# Tuning a minibinder against ribosomal protein uS8

The target is bacterial small ribosomal subunit protein uS8: MPNLFQGNGFPGSNTGSKKSKLVIIMYINLLTKIKNAQMGKKENIKAVFSKIDEAIVKILSANNYIDGFEKKGRGVKRILDVKLKYIDGKGAINGMKFISKPSRRIYVGYEKIKPVKRGYGMSVVSTPKGVLTNKEAKKEKVGGEMLFEIW

The starting design is a 65-residue helical minibinder: MLEMFISVLNEMSHDEQFSFYRDVLGDPEENSEEFLQYVKSMSYEELKQFLIDKRRFRLEVLKNQ

In silico complex, binder last:
Amino acid sequence: MPNLFQGNGFPGSNTGSKKSKLVIIMYINLLTKIKNAQMGKKENIKAVFSKIDEAIVKILSANNYIDGFEKKGRGVKRILDVKLKYIDGKGAINGMKFISKPSRRIYVGYEKIKPVKRGYGMSVVSTPKGVLTNKEAKKEKVGGEMLFEIW
Amino acid sequence: MLEMFISVLNEMSHDEQFSFYRDVLGDPEENSEEFLQYVKSMSYEELKQFLIDKRRFRLEVLKNQ
Repeated sequence: MPNLFQGNGFPGSNTGSKKSKLVIIMYINLLTKIKNAQMGKKENIKAVFSKIDEAIVKILSANNYIDGFEKKGRGVKRILDVKLKYIDGKGAINGMKFISKPSRRIYVGYEKIKPVKRGYGMSVVSTPKGVLTNKEAKKEKVGGEMLFEIW
Repeated sequence: MLEMFISVLNEMSHDEQFSFYRDVLGDPEENSEEFLQYVKSMSYEELKQFLIDKRRFRLEVLKNQ
């Protein structure tokens, strides 16, 4: 998984600030497309491969927000084919909220990570140990940048 | 948007742009050592244009669905 704290481990460091902005821009585009496609009842969406997009869809798949994904093709035109998930005709994603934005990054210590939607949602945190859910971050006792919540 | 992405790239050094490619965009299943050396060998303007082209293509793929 990509490590947004590349090489120094300093949350909010000026040396990592620009890369973090780009990462935030990228996953906001991906998640917005996934939510919109689900609202349109599509079976799948395609995205150009990137490490950050793959990390996001792995977390979504592991937590049953999507039905999975496949890498297809090779080289610079490789894609992620994301299979959307529906339960009784309703999309598995009920909502999402972006926490860190390009203009404002939000960091949290592991002690202050709260449950999402009384425990039936999750949040995704970028930590020195990788991109983790709130539950994983508490278990590993690591804090980081709050990326988004999903339920 | 593409404009914000380019604005941030313009503030980054060659080393920062390369690190962004290596850590965020790149595909580890490619022949990463040789290809990464190729990418690192680009001039600043070549690398910036390479990243812009990848971003533009990605946005087009997302938009056309």

The site on uS8 includes a helix where hydrophobic Leu22, Ile25 and Met26 sit among Lys18, Lys19, Asn29 and Lys33. Beside it lie a stretch from Lys46 to Asp53 and a region carrying Lys71, Gly75 and Arg78. All structures and binding outcomes here come from computation, and none has been measured.

Each variant mutates the binder and is compared with the parent, meaning the best design up to that point.

1. Gly26Ala and Leu59Glu come first. Loop residue Gly26 only grazes the target's Phe49 and Lys51, and Leu59 grazes its Asn29. Computed binding goes up sharply, and this becomes the parent. Both new residues remain marginal, but the binder's Glu30 now meets the target's Arg74 and Arg78, while its Arg55 loses a hydrogen bond to Asn29. Alanine may steady the loop, and glutamate may suit a positively charged target, but their effects cannot be separated.

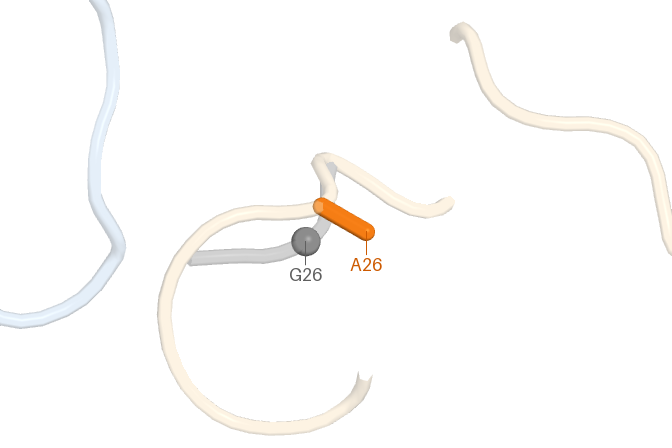
Gly26Ala, with no target residue near enough to draw; close-ups show old side chains in gray, new ones in orange and target residues in blue. Throughout, dashed lines are the polar contacts of just the one model drawn; the description keeps to bonds found in a majority of the models.

2. Met12Asp and Leu62Asp replace residues that rest on the target's Lys18 and Leu22, and on its Lys33 and Ala47, respectively. The variant ranks far lower, and no reliable complex is predicted. Despite the nearby lysines, short charged side chains probably cannot replace the nonpolar packing at one or both positions.

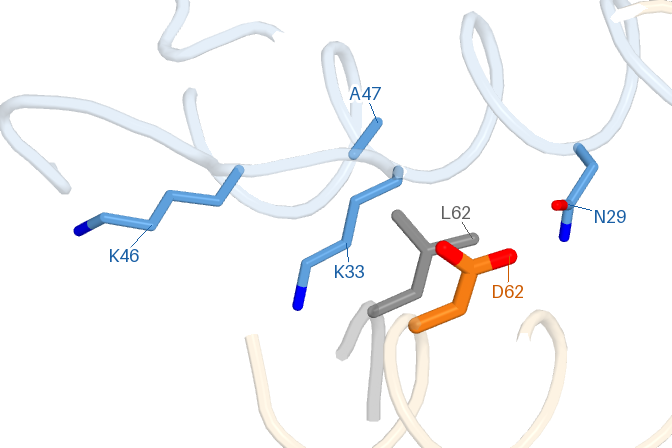
Leu62Asp, overlaid on the parent's pose, with the target's Asn29, Lys33, Lys46 and Ala47.

3. Met4Glu changes a first-helix residue lying against the target's Ile25 and Pro102. Computed binding is essentially unchanged, and the parent stays. Glutamate touches the same residues, perhaps using its carbon stem while its charge stays in water.

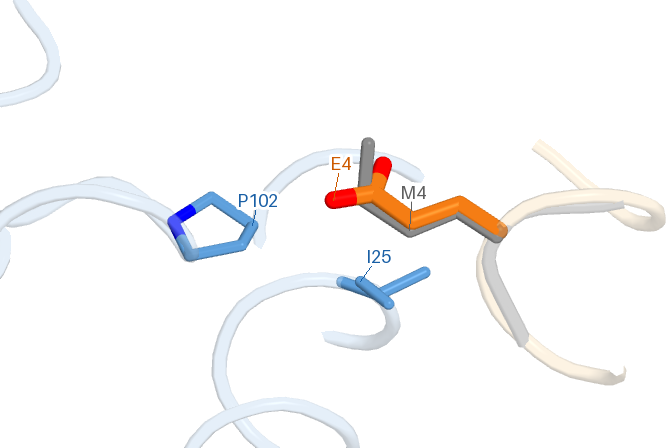
Met4Glu beside the target's Ile25 and Pro102.

4. Glu30Tyr is paired with Phe35Leu. Glu30 lies against the target's Arg74 and Arg78 and makes a backbone hydrogen bond with its Gly75, while Phe35 touches its Val76. The pair is computed to be strongly unfavorable, leaving the binder's placement uncertain. Losing an acid among arginines could be responsible, as could shrinking the phenylalanine.

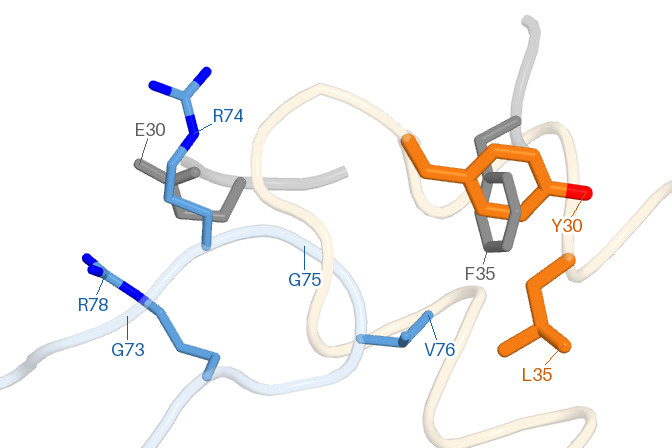
Glu30Tyr and Phe35Leu, overlaid on the parent's pose, with target residues Gly73 to Val76 and Arg78.

5. Asp27Gly removes a side chain that sits against the target's Phe49 and forms salt bridges with its Lys71 and Arg78. Computed binding goes down steeply. Glycine only brushes Phe49, and the binder's Glu29 also loses its bridge to Lys71. The aspartate seems to anchor this acidic loop, both pairing charges and limiting flexibility.

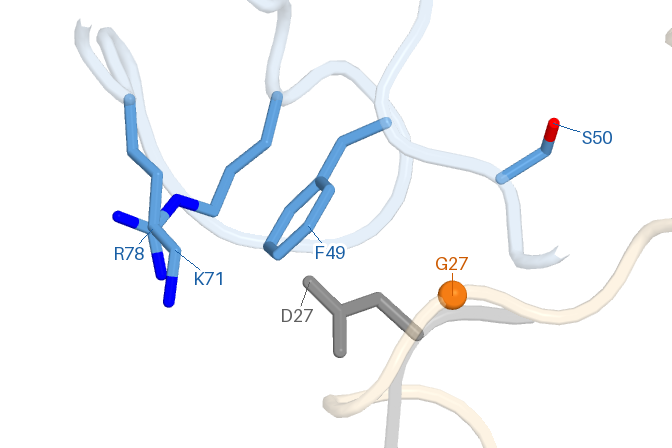
Asp27Gly with the target's Phe49, Ser50, Lys71 and Arg78.

6. Glu16Asn alters a second-helix residue that forms a salt bridge with the target's Lys18. This is expected to hurt badly, and the prediction gives no dependable binding position. Asparagine is shorter and neutral, so the lost charge pair is a likely cause.

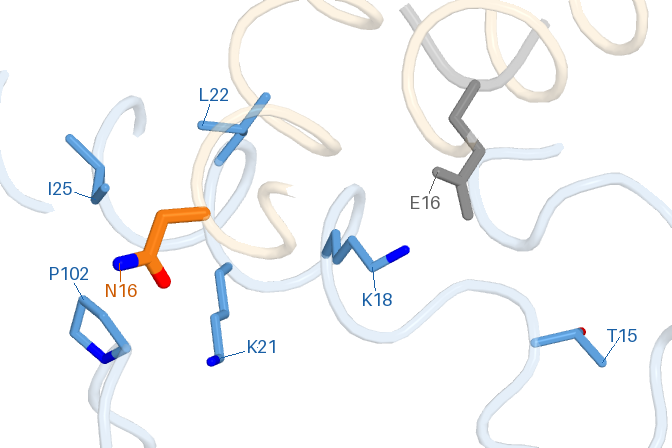
Glu16Asn, overlaid on the parent's pose, with target residues including Thr15, Lys18 and Leu22.

7. Glu30Ala arrives with Phe57His. Glu30 contacts the target's Arg74, Gly75 and Arg78, and Phe57 rests on its Val48 and Lys77. The variant ranks much lower, with no trustworthy pose. Alanine gives up the charge and histidine makes a hydrophobic contact more polar, so either could account for the drop.

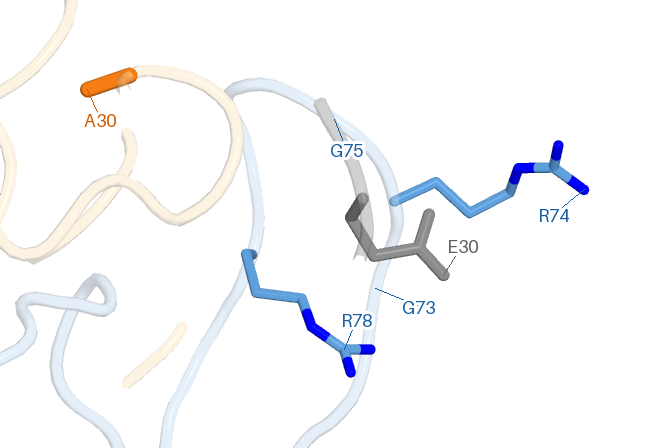
Glu30Ala, overlaid on the parent's pose, with the target's Gly73, Arg74, Gly75 and Arg78.

8. Phe57Tyr adds a hydroxyl to the ring touching the target's Val48 and Lys77. Computed binding falls a long way, and the complex can no longer be modelled with confidence. The position may lack room or a partner for a polar group, which would also fit the histidine variant.

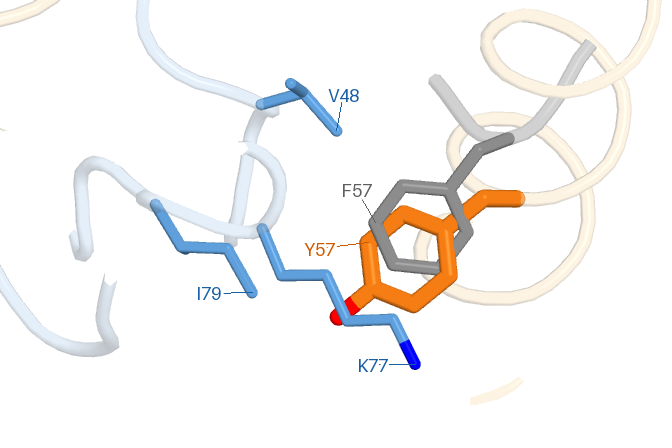
Phe57Tyr, overlaid on the parent's pose, with the target's Val48, Lys77 and Ile79.

9. Leu9Tyr enlarges a residue that scarcely reaches the target's Leu22. The mutation is computed to be unfavorable. Tyrosine does pack against Leu22, but the binder's Met4, Val8 and Met12 lose contacts with the target's Pro102, Lys21 and Leu22, respectively. The ring may nudge the first helix out of place, costing more than it adds.

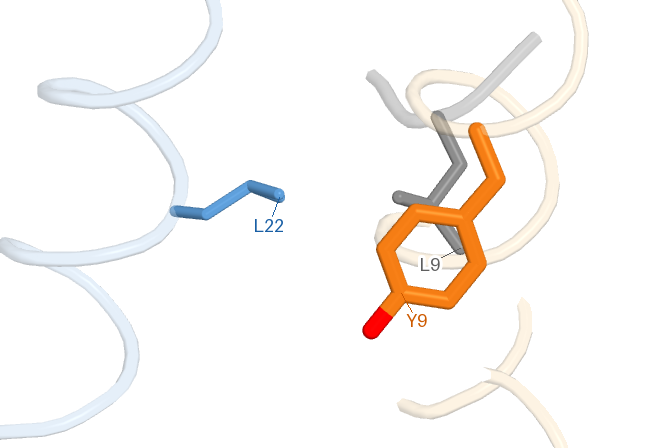
Leu9Tyr next to the target's Leu22.

10. Glu16Phe puts an aromatic ring in place of the acid paired with the target's Lys18. It ranks far below the parent and yields no convincing complex. A small polar residue and a large nonpolar one have now fared alike here, suggesting that the negative charge is what matters.

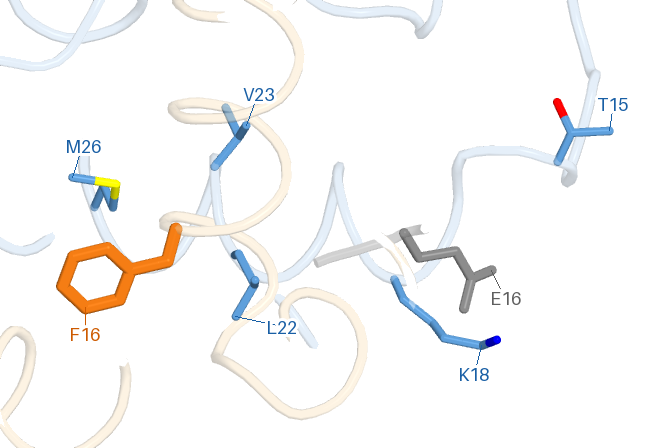
Glu16Phe, overlaid on the parent's pose, with target residues including Thr15, Lys18 and Leu22.

11. Arg55Gln changes a fourth-helix residue in only glancing contact with the target's Ile25, Met26 and Asn29. Computed binding goes up, making this the new parent. Glutamine hydrogen-bonds to Asn29, and the binder's Val24 gains packing and a backbone hydrogen bond with the target's Ile52, though some contacts with its Val76 and Lys77 disappear. The neutral amide probably suits Asn29 while removing a positive charge near a basic surface.

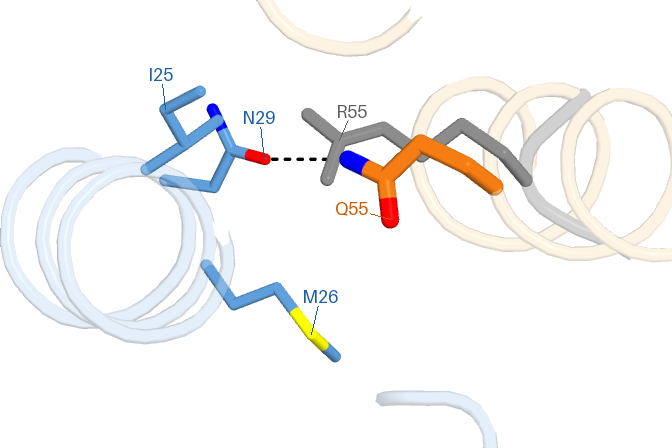
Arg55Gln with the target's Ile25, Met26 and Asn29.

12. Val24Glu comes with Leu62Met. Val24 nestles against the target's Lys19, Val23 and Ile52 and makes backbone hydrogen bonds with its Lys51 and Ile52. Leu62 touches the target's Asn29, Leu30, Lys33 and Ala47. The combination is expected to hurt. Glutamate loses its hold on Ile52, and methionine loses Leu30. A charge in a partly hydrophobic pocket is a plausible cost, although either mutation could contribute.

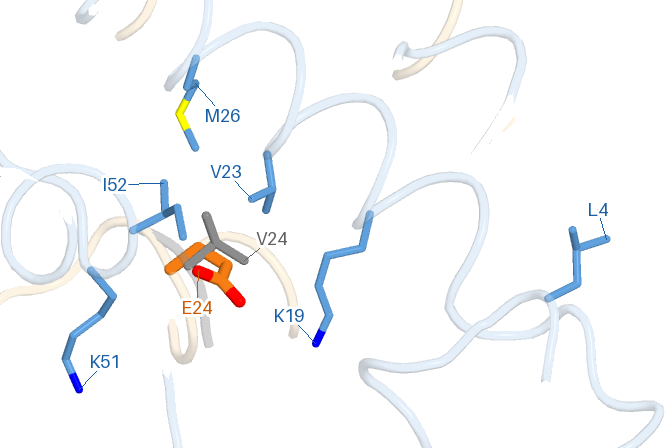
Val24Glu with target residues including Lys19, Val23, Lys51 and Ile52.

13. Asp23Gln and Asp27Glu alter the salt-bridge partners of the target's Lys19 and Arg78, respectively. Computed binding goes down substantially. Gln23 keeps only a hydrogen bond to Lys19, while Glu27 still touches the target's Phe49 but no longer pairs with Arg78. Both bridges are gone although one acid remains, so side-chain length may matter alongside charge.

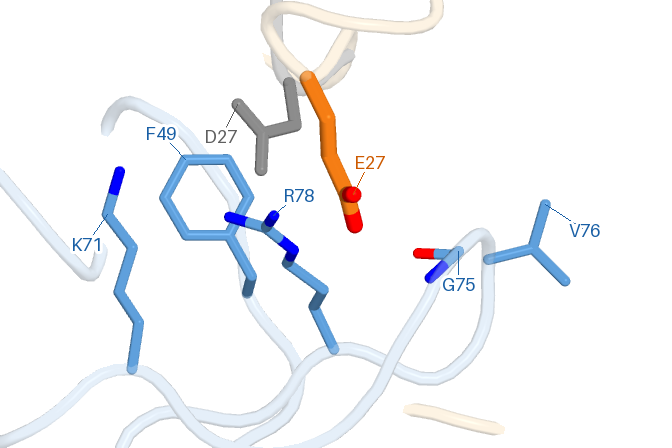
Asp27Glu with target residues including Phe49, Lys71 and Arg78.

14. Glu30Asp is combined with Gln65Glu. Glu30 hydrogen-bonds to the target's Gly75 and both packs and pairs with its Arg78, while the backbone of terminal Gln65 bonds to its Lys33. This variant ranks lower. Asp30 keeps the hydrogen bond and salt bridge but loses the packing on Arg78, and Glu65 trades Lys33 for a bridge to the target's Lys42. That extra charge pair apparently does not offset the losses.

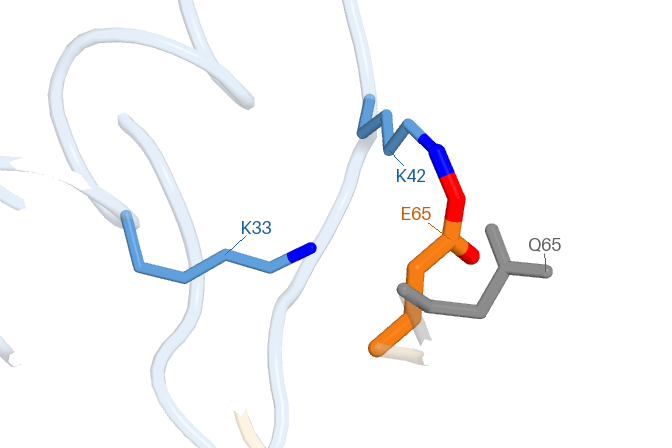
Gln65Glu with the target's Lys33 and Lys42.

15. Ser19Arg replaces a serine hydrogen-bonded to the target's Lys19. The variant ranks about level with the parent, which is kept. Arginine finds no consistent partner on the target, so the serine's bond seems dispensable.

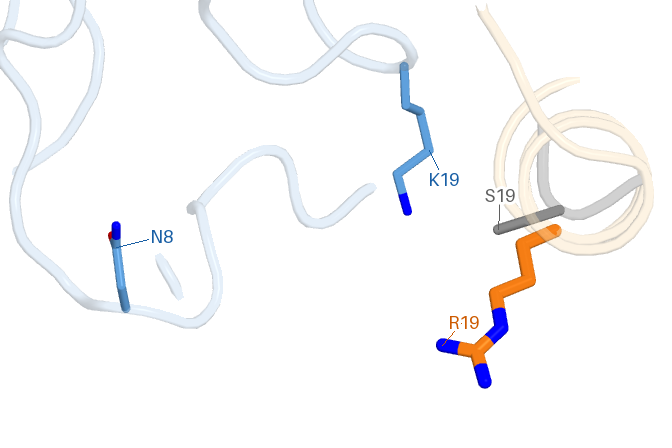
Ser19Arg with the target's Asn8 and Lys19.

16. Val8Asp accompanies Asp23Phe. Val8 fits among the target's Lys18, Lys21 and Leu22, and Asp23 pairs with its Lys19. Together they are computed to be highly unfavorable, and no clear pose emerges. One puts charge into a packing site and the other removes a salt bridge, so both are plausible causes.

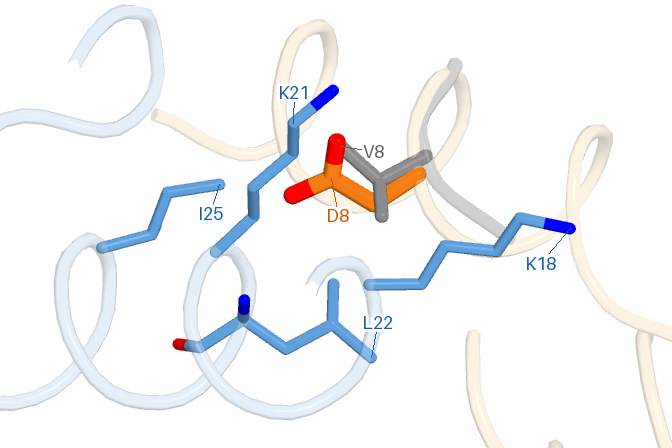
Val8Asp, overlaid on the parent's pose, with the target's Lys18, Lys21, Leu22 and Ile25.

17. Val24Phe enlarges the residue set against the target's Lys19, Val23 and Ile52. Computed binding holds roughly steady, so the parent remains. Phenylalanine preserves those contacts and the backbone bonds, and also reaches the target's Pro2 and Leu4. There appears to be room for a ring, but little reward for touching this possibly mobile end of the chain.

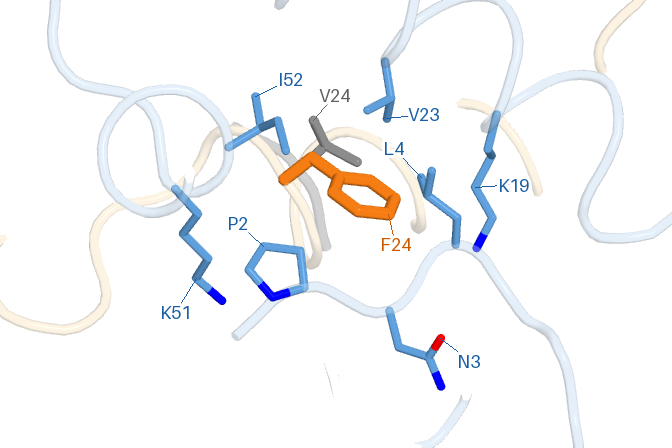
Val24Phe with target residues including Pro2, Leu4, Val23 and Ile52.

18. Arg22Gly goes in with Leu62Lys. Arg22 bonds to the target's Lys51 through its backbone, and Leu62 contacts the target's Asn29, Leu30, Lys33 and Ala47. The pair is expected to hurt considerably. Gly22 retains the backbone bond, whereas Lys62 touches only Lys33, a residue of like charge. The lost packing is a likely cost, though glycine may also loosen the second helix.

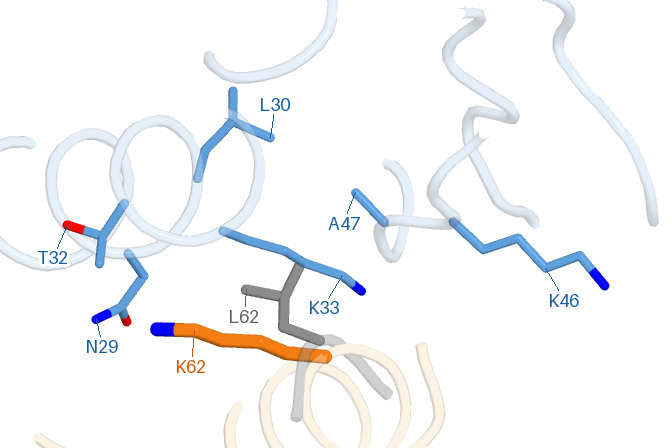
Leu62Lys with target residues including Asn29, Leu30, Lys33 and Ala47.

19. Val24Phe returns alongside Arg58Lys. Val24 occupies the pocket by the target's Val23 and Ile52. Arg58 packs against the target's Met26 and Val48, pairs with its Asp53, and hydrogen-bonds to its Asn29 and Met26 backbone. Computed binding goes down. Lysine keeps the packing and salt bridge but loses both hydrogen bonds, and Phe24 no longer packs on Ile52. Since Val24Phe alone was neutral, the likelier cause is losing arginine's branched tip, which can bond to several partners at once.

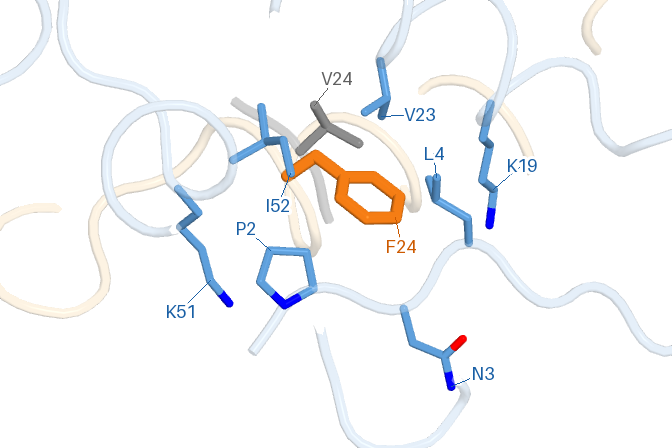
Val24Phe with target residues including Pro2, Leu4, Lys19, Val23 and Ile52.

The best design overall is variant 11, which carries Gly26Ala, Leu59Glu and Arg55Gln. It ranks far higher than the start, and its interface is predicted with confidence.

Its sequence is: MLEMFISVLNEMSHDEQFSFYRDVLADPEENSEEFLQYVKSMSYEELKQFLIDKQRFREEVLKNQ

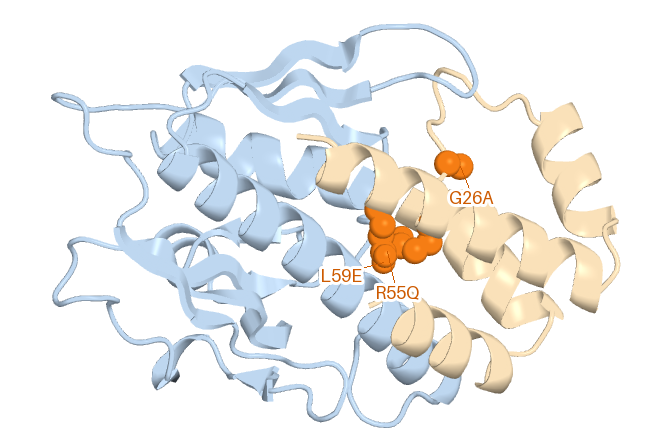
The final complex, with the target in pale blue, the binder in pale orange and side chains that differ from the start as orange spheres.

So what does uS8 want from a binder? The predictions favor well-placed acids facing its lysines and arginines. The clearest cases are the binder's Glu16, opposite the target's Lys18, and Asp27, opposite its Arg78. Asp23 and Glu30 also look worth keeping, although they were only changed alongside other residues.

Between those charges, the predictions favor fitted hydrophobic side chains. The binder's Phe57 belongs against the target's Val48, and paired mutations support nonpolar residues at binder positions 8, 12 and 62. Position 24 accepts valine or phenylalanine. Around the target's Asn29 and Asp53, the preferred hydrogen-bonding partners are the binder's Gln55 and Arg58, while Ala26 and Glu59 are favored as a pair. Positions 4 and 19 tolerated the substitutions tried.

The changes to avoid, by these predictions, are removing the key acids, putting charges into the central packing sites and adding tyrosine at binder position 9 or 57. Even conservative swaps deserve caution, since matching a residue's charge or general shape does not guarantee the same contacts.